# Shaping an antibody interface on a Gnk2-homologous domain

The surface covered by this antibody consists mainly of beta strands and the loop that joins them, with a helix along one edge. It belongs to the Gnk2-homologous domain of cysteine-rich repeat secretory protein 8 from Arabidopsis thaliana. All structures here are computed, so every effect on binding is a prediction rather than a measurement.

Target sequence: SLATFPTSLFSSFQQTLSNKVEQLIILIASKSSLSASTPYYVKDISRVNELEGSYTLDTVVQCSPDLDPANCGVCLRLVVKGLSGCCTNARFAQFYLSKCFLKYDTTGL

Starting antibody Fv: VH: QVQLVQSGAEVKKPGASVKVSCKAFGYTLTDHDMHWVRQAPGQGLEWVGWINPERDYAKYAQKFQGRVTMTRDTSISTAYMELSRLRSDDTAVYYCARGSEETKLDLIAVWGQGTMVTVSS VL: DIQMTQSPSSVSASVGDRVTIACRASQDINGLLNWYQQRPGKAPQLLIYAAKKLLSGVPSRFSGSGSGTDFTLTINSLQPEDFATYYCQQSYEFPYTFGGGTKLEIK

Predicted starting complex, target first:
């Protein structure tokens, strides 16, 4: 039911998403990315360019407000690590742990 | 055919703002991302930022963060770049550009003619 | 940010010569390296994308090569219209950074 990545893009996508989440963890650690009403919520839209094609990557991460920035990073890294355990090559997905989540969507073929 | 036509040259004083327009012809503005690149006189090319006109979402090079805003008005097929708190070292030709239709890659391929912005006291 | 280093900064050459221009990225850019030509007073023009692919309409005397971090533009049998400044540029990640340029001058 969900659209899937072409085989040639799937392995690079997993690395791309991991790198994006690391960038967002860094933003969370800086106070400039946080709001008083939605602490640890970060949204990003990026253009991903690969030899096999390019696409728009829409990424949302959030941690529970009771985590400190370091533990928010640990939680988000666990979500990303679970990508291989998820066993999907979907172009849209949501991944939840008890204290954080990751949502992504890819568009633009 | 496909063409990007930019607004005319501007002369500004330090501290002012400038808004450069880029009108798209021959294609639907939201079908292609747009890049802005500048070139100071006698100098190289410097990427300023990017806008996804479908999502109305932009990203900027760090040195411009907080001073640049990229927008678009799809009803008149026009993208804009506004640079505030101008300094003399912002003197440059500013280009808008989009990708090529011959590839799926994101490229800086079809360029506007450039807009000279001069900042002097 | 990914730094792009071009060498040489300038080259003097004659019509008919073969010229090579080098570009080095500060990290692997997955072959997403583009080459531009800029004539004085004009906007840059894309010549080569994805390190090796010629854009439609670009003369076959232009070629690109390289992978990883090291890339080369080659112009075989220079023509008078080739005397211009050449820039490499990575499109692997934002900001899409350019090399410092190589000015190709008539000898």
């Amino acid at each position: 039911s969900l659209a899937t990545f072409p085989t040639s893009l799937f392995s690079s996508f997993q690395q791309t998403l991991s790198n994006k989440v690391e960038q967002l963890i860094i933003l969370i650690a800086s106070k400039s990315s946080l709001s008083a009403s939605t602490p640890y919520y970060v949204k990003d839209i990026s253009r991903v360019n690969e030899l096999e094609g390019s696409y728009t990557l829409d990424t949302v991460v959030q941690c529970s407000p009771d985590l400190d920035p370091a533990n928010c990073g640990v939680c988000l890294r666990l979500v990303v690590k679970g990508l291989s355990g998820c066993c999907t090559n979907a172009r849209f997905a949501q991944f939840y742990l008890s204290k954080c989540f990751l949502k992504y969507d890819t568009t633009g073929l | 055919q496909v063409q990007l036509v930019q607004s005319g040259a501007e002369v500004k004083k330090p501290g002012a703002s400038v808004k450069v327009s880029c009108k798209a012809f021959g294609y639907t503005l939201t079908d292609h991302d747009m890049h802005w690149v500048r070139q100071a006189p006698g100098q190289g090319l410097e990427w300023v930022g990017w806008i996804n006109p479908e999502r109305d979402y932009a990203k900027y090079a760090q040195k411009f963060q907080g001073r640049v805003t990229m927008t678009r008005d799809t009803s008149i097929s026009t993208a804009y770049m506004e640079l505030s708190r101008l300094r003399s070292d912002d003197t440059a030709v500013y280009y808008c550009a989009r990708g090529s239709e011959e590839t799926k890659l994101d490229l800086i391929a079809v360029w506007g003619q450039g807009t000279m912005v001069t900042v002097s006291s | 940010d990914i730094q792009m280093t071009q060498s040489p900064s300038s080259v003097s050459a004659s019509v008919g010569d073969r010229v090579t221009i080098a570009c080095r990225a500060s990290q692997d850019i997955n072959g997403l390296l583009n080459w531009y030509q800029q004539r004085p007073g004009k906007a840059p023009q894309l010549l080569i994308y994805a390190a090796k692919k010629l854009l439609s309409g670009v003369p076959s005397r232009f070629s690109g090569s390289g992978s990883g971090t090291d890339f080369t533009l080659t112009i075989n049998s220079l023509q008078p219209e080739d005397f211009a400044t050449y820039y490499c540029q990575q499109s692997y990640e934002f900001p899409y950074t350019f090399g410092g340029g190589t000015k190709l001058e008539i000898k």

Numbering runs sequentially along each chain. Binder residues are marked VH or VL, and unmarked residues belong to the target. Each trial applies its swaps to the baseline, the best design so far.

## The loop edge and the neighbouring strands

Trial 1 swaps N to R at position 30 of VL, in CDR-L1, where the asparagine hydrogen-bonds to target E50. The swap is predicted to make the antibody bind better.

The arginine forms a salt bridge with E50. Giving this acidic side chain a positively charged partner probably explains the gain, and VL R30 is carried forward.

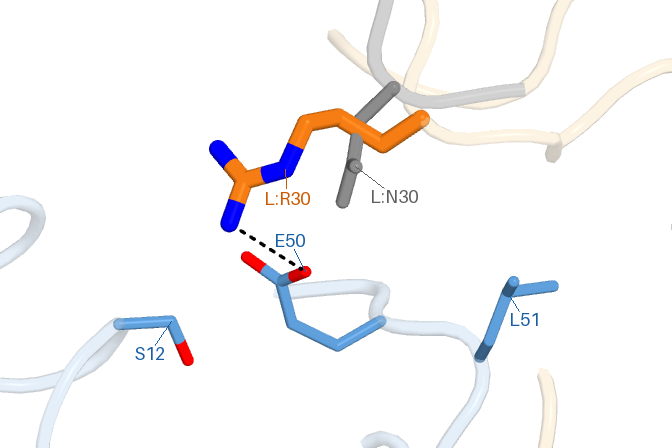
N to R at VL position 30, with the old side chain gray, the new one orange, and target S12, E50 and L51 blue. Each close-up shows one of several predicted models, with close polar atoms joined by dashes; the description keeps to bonds found in a majority of the models.

Trial 2 makes three VH swaps: H to Y at position 32, N to L at position 52 and G to P at position 99. The asparagine, in CDR-H2, grazes I45 and T56, while the other two have no lasting target contact. Against the baseline, the set raises predicted affinity slightly.

VH L52 brushes I45, R47 and T56, and VH Y32 and VH P99 stay off the target. In CDR-H3, VH K104 gains a hydrogen bond between its backbone and that of S54, and VH L105 settles against G53. The swaps may help seat this loop, though none can be credited alone. All three join the baseline.

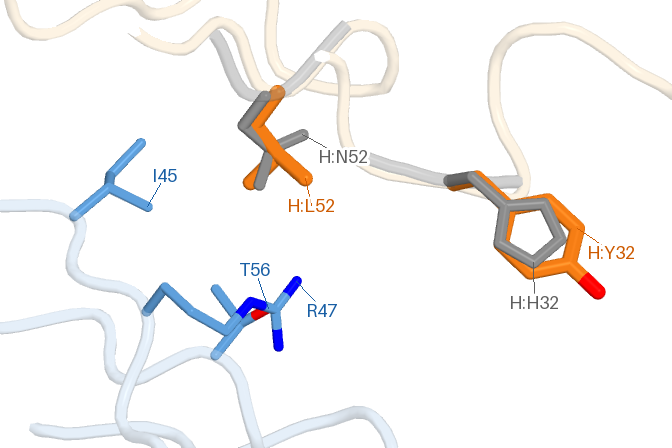
N to L at VH position 52 and H to Y at VH position 32, with target I45, R47 and T56.

## CDR-H2 on the strands and the residues around the target loop

Trial 3 changes VH with R to H at position 55, Y to I at position 57 and L to N at position 105. The arginine and tyrosine, both in CDR-H2, rest against I45, and the arginine also forms a salt bridge with D58. The leucine lies against N49 and G53. Together, the swaps push modelled binding sharply downward.

VH H55 and VH I57 only graze I45, and nearby VH K59 loses its hydrogen bonds to S46 and the I45 backbone. VH N105 hydrogen-bonds to S54, but the backbone pairing of VH K104 with S54 disappears. The shorter CDR-H2 side chains may loosen the hold on the strand, although this trial cannot separate the causes. The set is dropped.

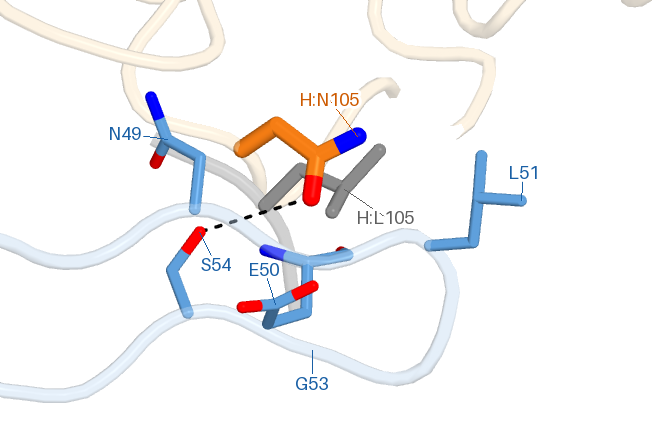
L to N at VH position 105, with target N49, E50, L51, G53 and S54.

Trial 4 combines Y to W at position 57 and L to M at position 105 of VH with Y to E at position 96 of VL. VH Y57 contacts I45, VH L105 contacts N49 and G53, and VL Y96, in CDR-L3, lightly touches R47 and N49. This combination counts as a heavy loser for predicted binding.

The antibody can no longer be placed reliably on the target, so its contacts cannot explain the loss. A bulkier ring or a poorly accommodated negative charge is only a possible cause. The baseline stands.

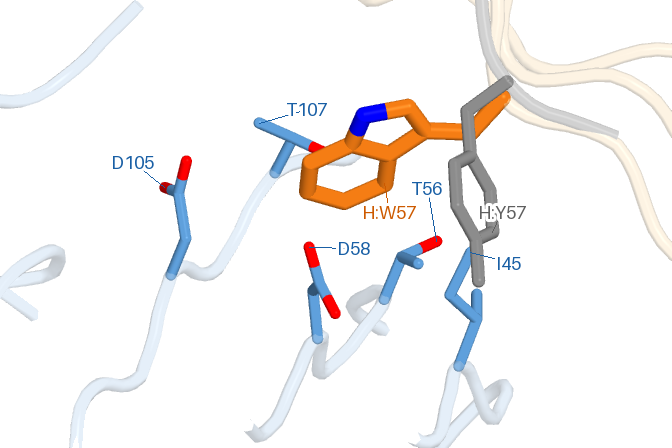
Y to W at VH position 57, with the old binder laid onto the new pose and target I45, T56, D58, D105 and T107 drawn.

Trial 5 swaps A to Y at position 50 of VL, in CDR-L2, where the alanine just reaches target L51. The prediction is that this leaves the antibody binding less tightly.

The tyrosine does press against L51, and CDR-H3 gains contacts with R47 and N49. However, VH K104 loses its hydrogen bonds to S54, and VH L105 leaves G53. The large ring probably displaces CDR-H3, so a local gain in packing costs more elsewhere. The alanine stays.

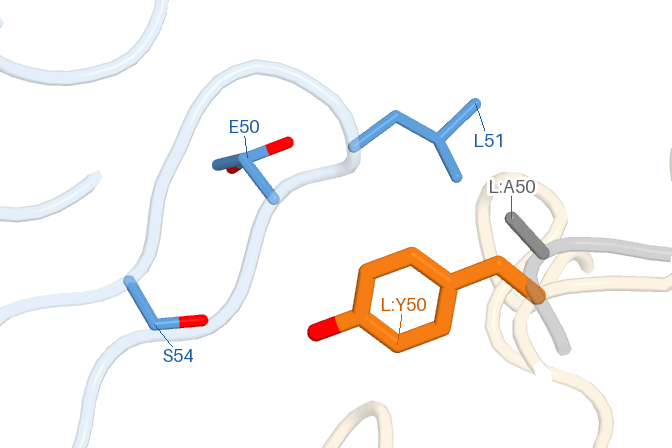
A to Y at VL position 50, with target E50, L51 and S54.

Trial 6 alters VH with W to K at position 50, R to K at position 55 and K to L at position 104. The tryptophan lies against R47, the arginine engages I45 and D58, and the lysine bonds through its backbone to S54. These swaps are predicted to make the antibody bind far worse.

No dependable binding arrangement emerges, so the reason is uncertain. One plausible cause is replacing an aromatic face beside R47 with a positive charge that would repel it. None of the swaps is kept.

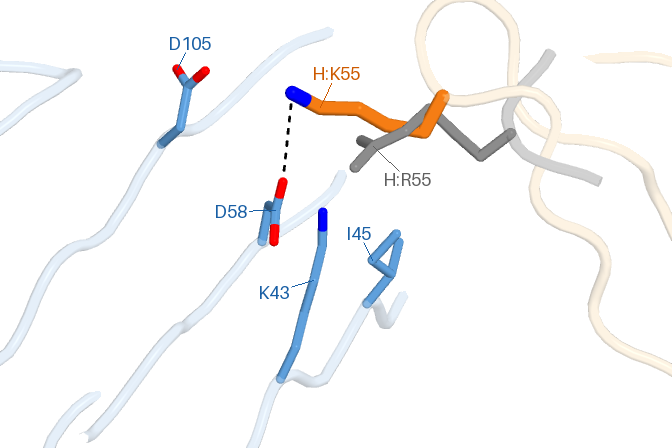
R to K at VH position 55, with target K43, I45, D58 and D105.

## The interface margin and the VH contact loops

Trial 7 swaps A to P at position 58 of VH, in CDR-H2, and Y to L at position 92 of VL, in CDR-L3. Neither old residue touches the target consistently. Relative to the baseline, the pair raises computed affinity slightly.

Neither new residue makes a lasting contact, and VL L32 loses its packing against E50, so the contacts do not explain the gain. Both swaps enter the baseline.

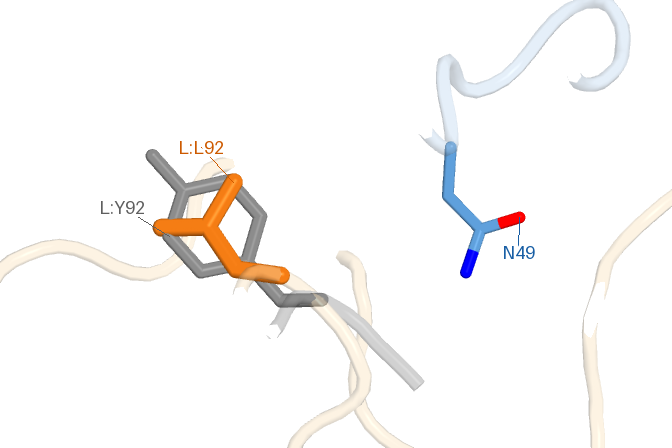
Y to L at VL position 92, with target N49.

Trial 8 makes two VH swaps, Y to R at position 57 and D to Y at position 106. In this baseline the tyrosine lies against D44 and I45 and hydrogen-bonds to the I45 backbone. The aspartate, in CDR-H3, rests against R47 and bonds through its own backbone to N49. The pair pushes predicted binding steeply downward.

VH R57 still contacts I45 and forms a salt bridge with D58, but it sits near the positive K43. VH Y106 has no stable contact, and VH K59 again loses its hydrogen bonds to the strand. Repulsion and lost contacts in both loops probably outweigh the new salt bridge. The baseline is unchanged.

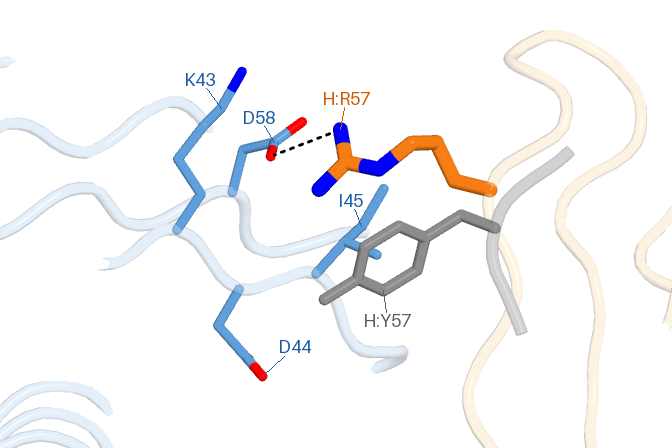
Y to R at VH position 57, with target K43, D44, I45 and D58.

Trial 9 makes the swap L to N at position 105 of VH on its own, removing the leucine that lies against N49 and G53. This swap is best called roughly neutral for predicted binding.

The asparagine hydrogen-bonds to the E50 backbone, and VH K104 gains contact with E52, which may offset the lost packing. The large drop in trial 3 therefore more likely involves its CDR-H2 swaps. The baseline keeps leucine.

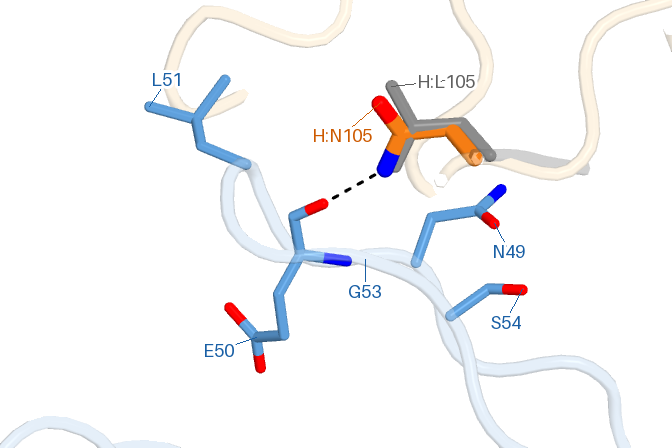
L to N at VH position 105, beside target N49, E50, L51, G53 and S54.

Trial 10 combines L to D at position 52 of VH with L to N at position 32 and L to H at position 92 of VL. VH L52 brushes I45, R47 and T56, VL L32 rests against N49, and VL L92 makes no regular contact. The set is expected to leave the antibody binding less tightly.

VH D52 gains a salt bridge with R47 and a hydrogen bond to T56, while VL N32 only grazes N49 and VL H92 grazes N19. Meanwhile, VH Y57 loses its contact with D44 and its bond to the I45 backbone, and VH R55 slips off I45. The new polar contacts may not repay this disturbance, or the cost of stripping water from an aspartate. The swaps are discarded.

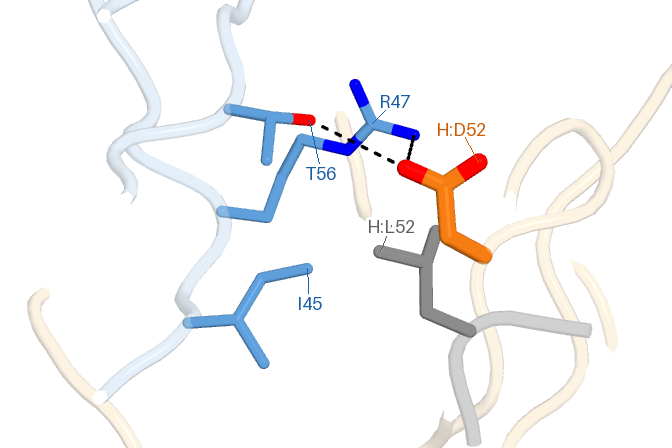
L to D at VH position 52, with target I45, R47 and T56.

## Charged side chains across the interface

Trial 11 swaps R to Y at position 55 of VH, where the arginine leans on I45 and pairs with D58. The swap keeps predicted affinity about at baseline.

The tyrosine only skims I45, the salt bridge is gone, and VH L105 loses contact with G53. The bridge thus seems to contribute little overall, which points suspicion in trial 3 toward the loss of VH Y57, without proving it. The arginine is retained.

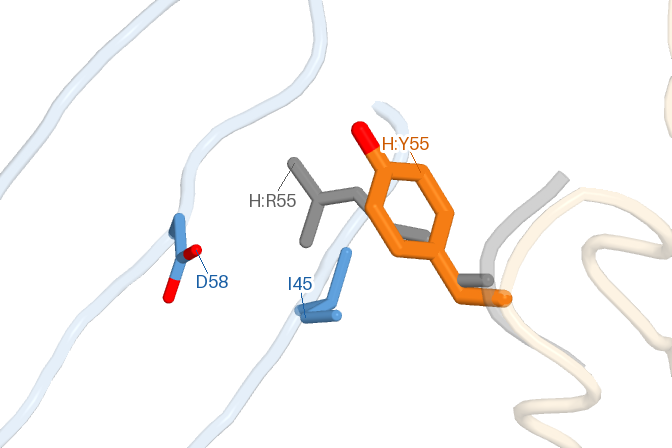
R to Y at VH position 55, with target I45 and D58.

Trial 12 joins K to T at position 59 of VH with R to F at position 30 and K to Y at position 53 of VL. VH K59, although near the positive K20, forms a salt bridge with D44 and hydrogen-bonds to S46 and the I45 backbone. VL R30 pairs with E50, and VL K53 grazes L51. In effect, the swaps push modelled binding downward.

VH T59 keeps only the bond to I45, VL F30 lies against S11 and S12, and VL Y53 has no persistent contact. VH R55 also loses its hold on I45 and D58. Lost charge pairing is a likely cause, consistent with trial 1, but the blame cannot be divided. The baseline stands.

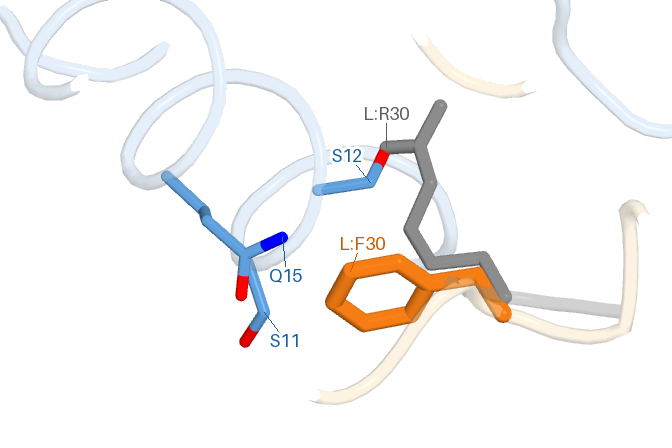
R to F at VL position 30, with the old binder laid onto the new pose and target S11, S12 and Q15 drawn.

Trial 13 swaps D to H at position 106 of VH, where the aspartate rests against R47 and bonds through its backbone to N49. The swap is predicted to make the antibody bind worse.

Histidine preserves both contacts and adds packing and a hydrogen bond with S54, but VH K104 loses its backbone pairing with that serine. A small, negative side chain probably suits the space beside R47 better than a ring does, which also fits the tyrosine in trial 8. The aspartate stays.

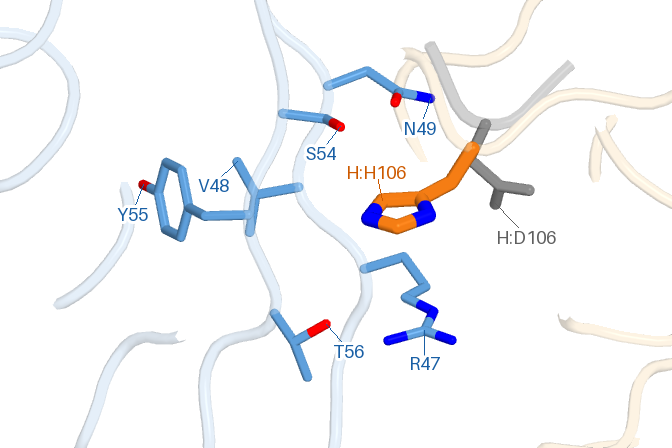
D to H at VH position 106, with target R47, V48, N49, S54, Y55 and T56.

## The periphery of the binding site

Trial 14 makes Y to H at position 32 and I to A at position 108 of VH, along with L to N at position 32 of VL. The VH residues, in CDR-H1 and CDR-H3, have no sustained target contact, while VL L32 lies against N49. The set counts as about neutral for computed binding.

The new VH residues remain off the target, and VL N32 only brushes N49. VL K53 gains a hydrogen bond to the L51 backbone as VH Y57 loses contact with D44, so small effects may cancel. Asparagine at VL position 32 now seems unlikely to explain trial 10 alone. Nothing is carried forward.

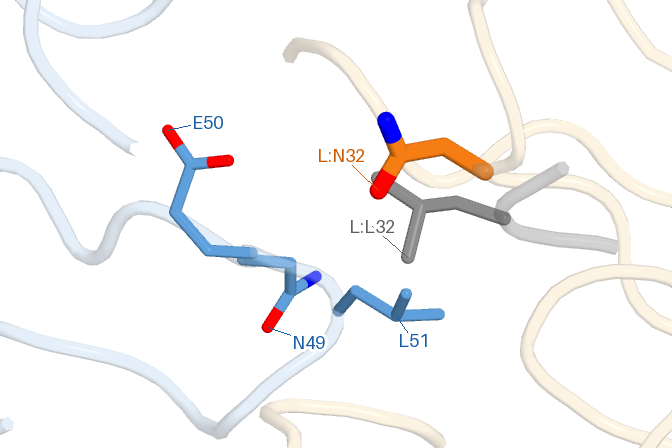
L to N at VL position 32, with target N49, E50 and L51.

Trial 15 swaps P to A at position 58 of VH and L to K at position 92 of VL, where neither old residue holds a target contact. The pair is expected to leave the antibody binding about as tightly as before.

The replacements also stay clear of the target. VL L32 regains contact with E50, and VH R55 comes near the like-charged K43. Neither the proline nor the leucine appears essential, though both remain in the baseline.

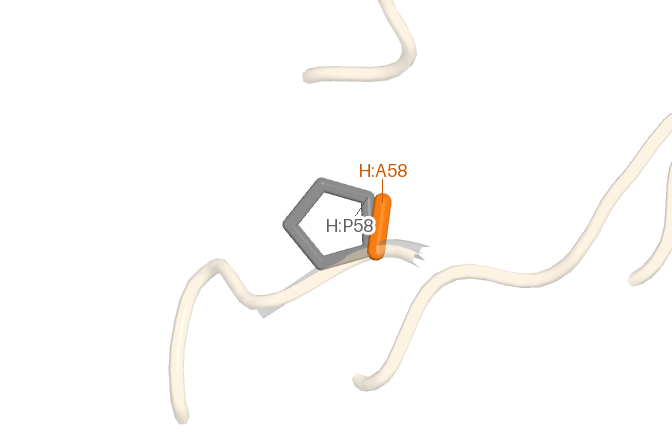
P to A at VH position 58, with no target residue close enough to be drawn.

## The whole interface

The best design overall comes from trial 7 and is predicted to bind far better than the start, with a confidently modelled interface. Its new residues are VH Y32, VH L52, VH P58, VH P99, VL R30 and VL L92.

Final design: VH: QVQLVQSGAEVKKPGASVKVSCKAFGYTLTDYDMHWVRQAPGQGLEWVGWILPERDYPKYAQKFQGRVTMTRDTSISTAYMELSRLRSDDTAVYYCARPSEETKLDLIAVWGQGTMVTVSS VL: DIQMTQSPSSVSASVGDRVTIACRASQDIRGLLNWYQQRPGKAPQLLIYAAKKLLSGVPSRFSGSGSGTDFTLTINSLQPEDFATYYCQQSLEFPYTFGGGTKLEIK

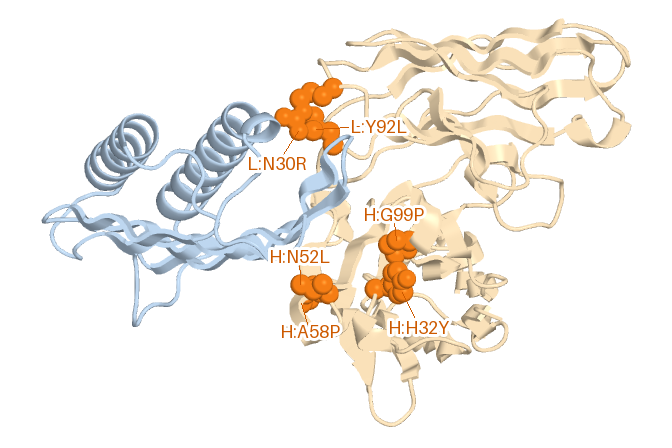
The final complex, with the target pale blue, the binder pale orange and the side chains that differ from the start as orange spheres.

The predictions favor a binder that surrounds target R47 with acidic and aromatic side chains: VH D33 for a salt bridge, VH W50 for packing, and a compact aspartate at VH position 106. Along D44, I45 and S46, they favor the hydrogen-bonding ring of VH Y57 and the positive VH K59. Support for VH W50, VH Y57 and VH K59 comes only from grouped swaps, and VH D33 is never varied.

Toward the target loop, the predictions favor arginine at VL position 30 to pair with E50, and a small residue at VL position 50, which seems to let VH K104 keep its backbone bond to S54. N49 is held by hydrogen bonds from VL Y96 and the backbones of VH D106 and VL S91. There is more freedom at VH position 55, which tolerates tyrosine, and VH position 105, which tolerates asparagine.

The predictions disfavor rings at VL position 50 and VH position 106 and, more generally, new contacts gained at the expense of hydrogen bonds to the target backbone at I45 and S54.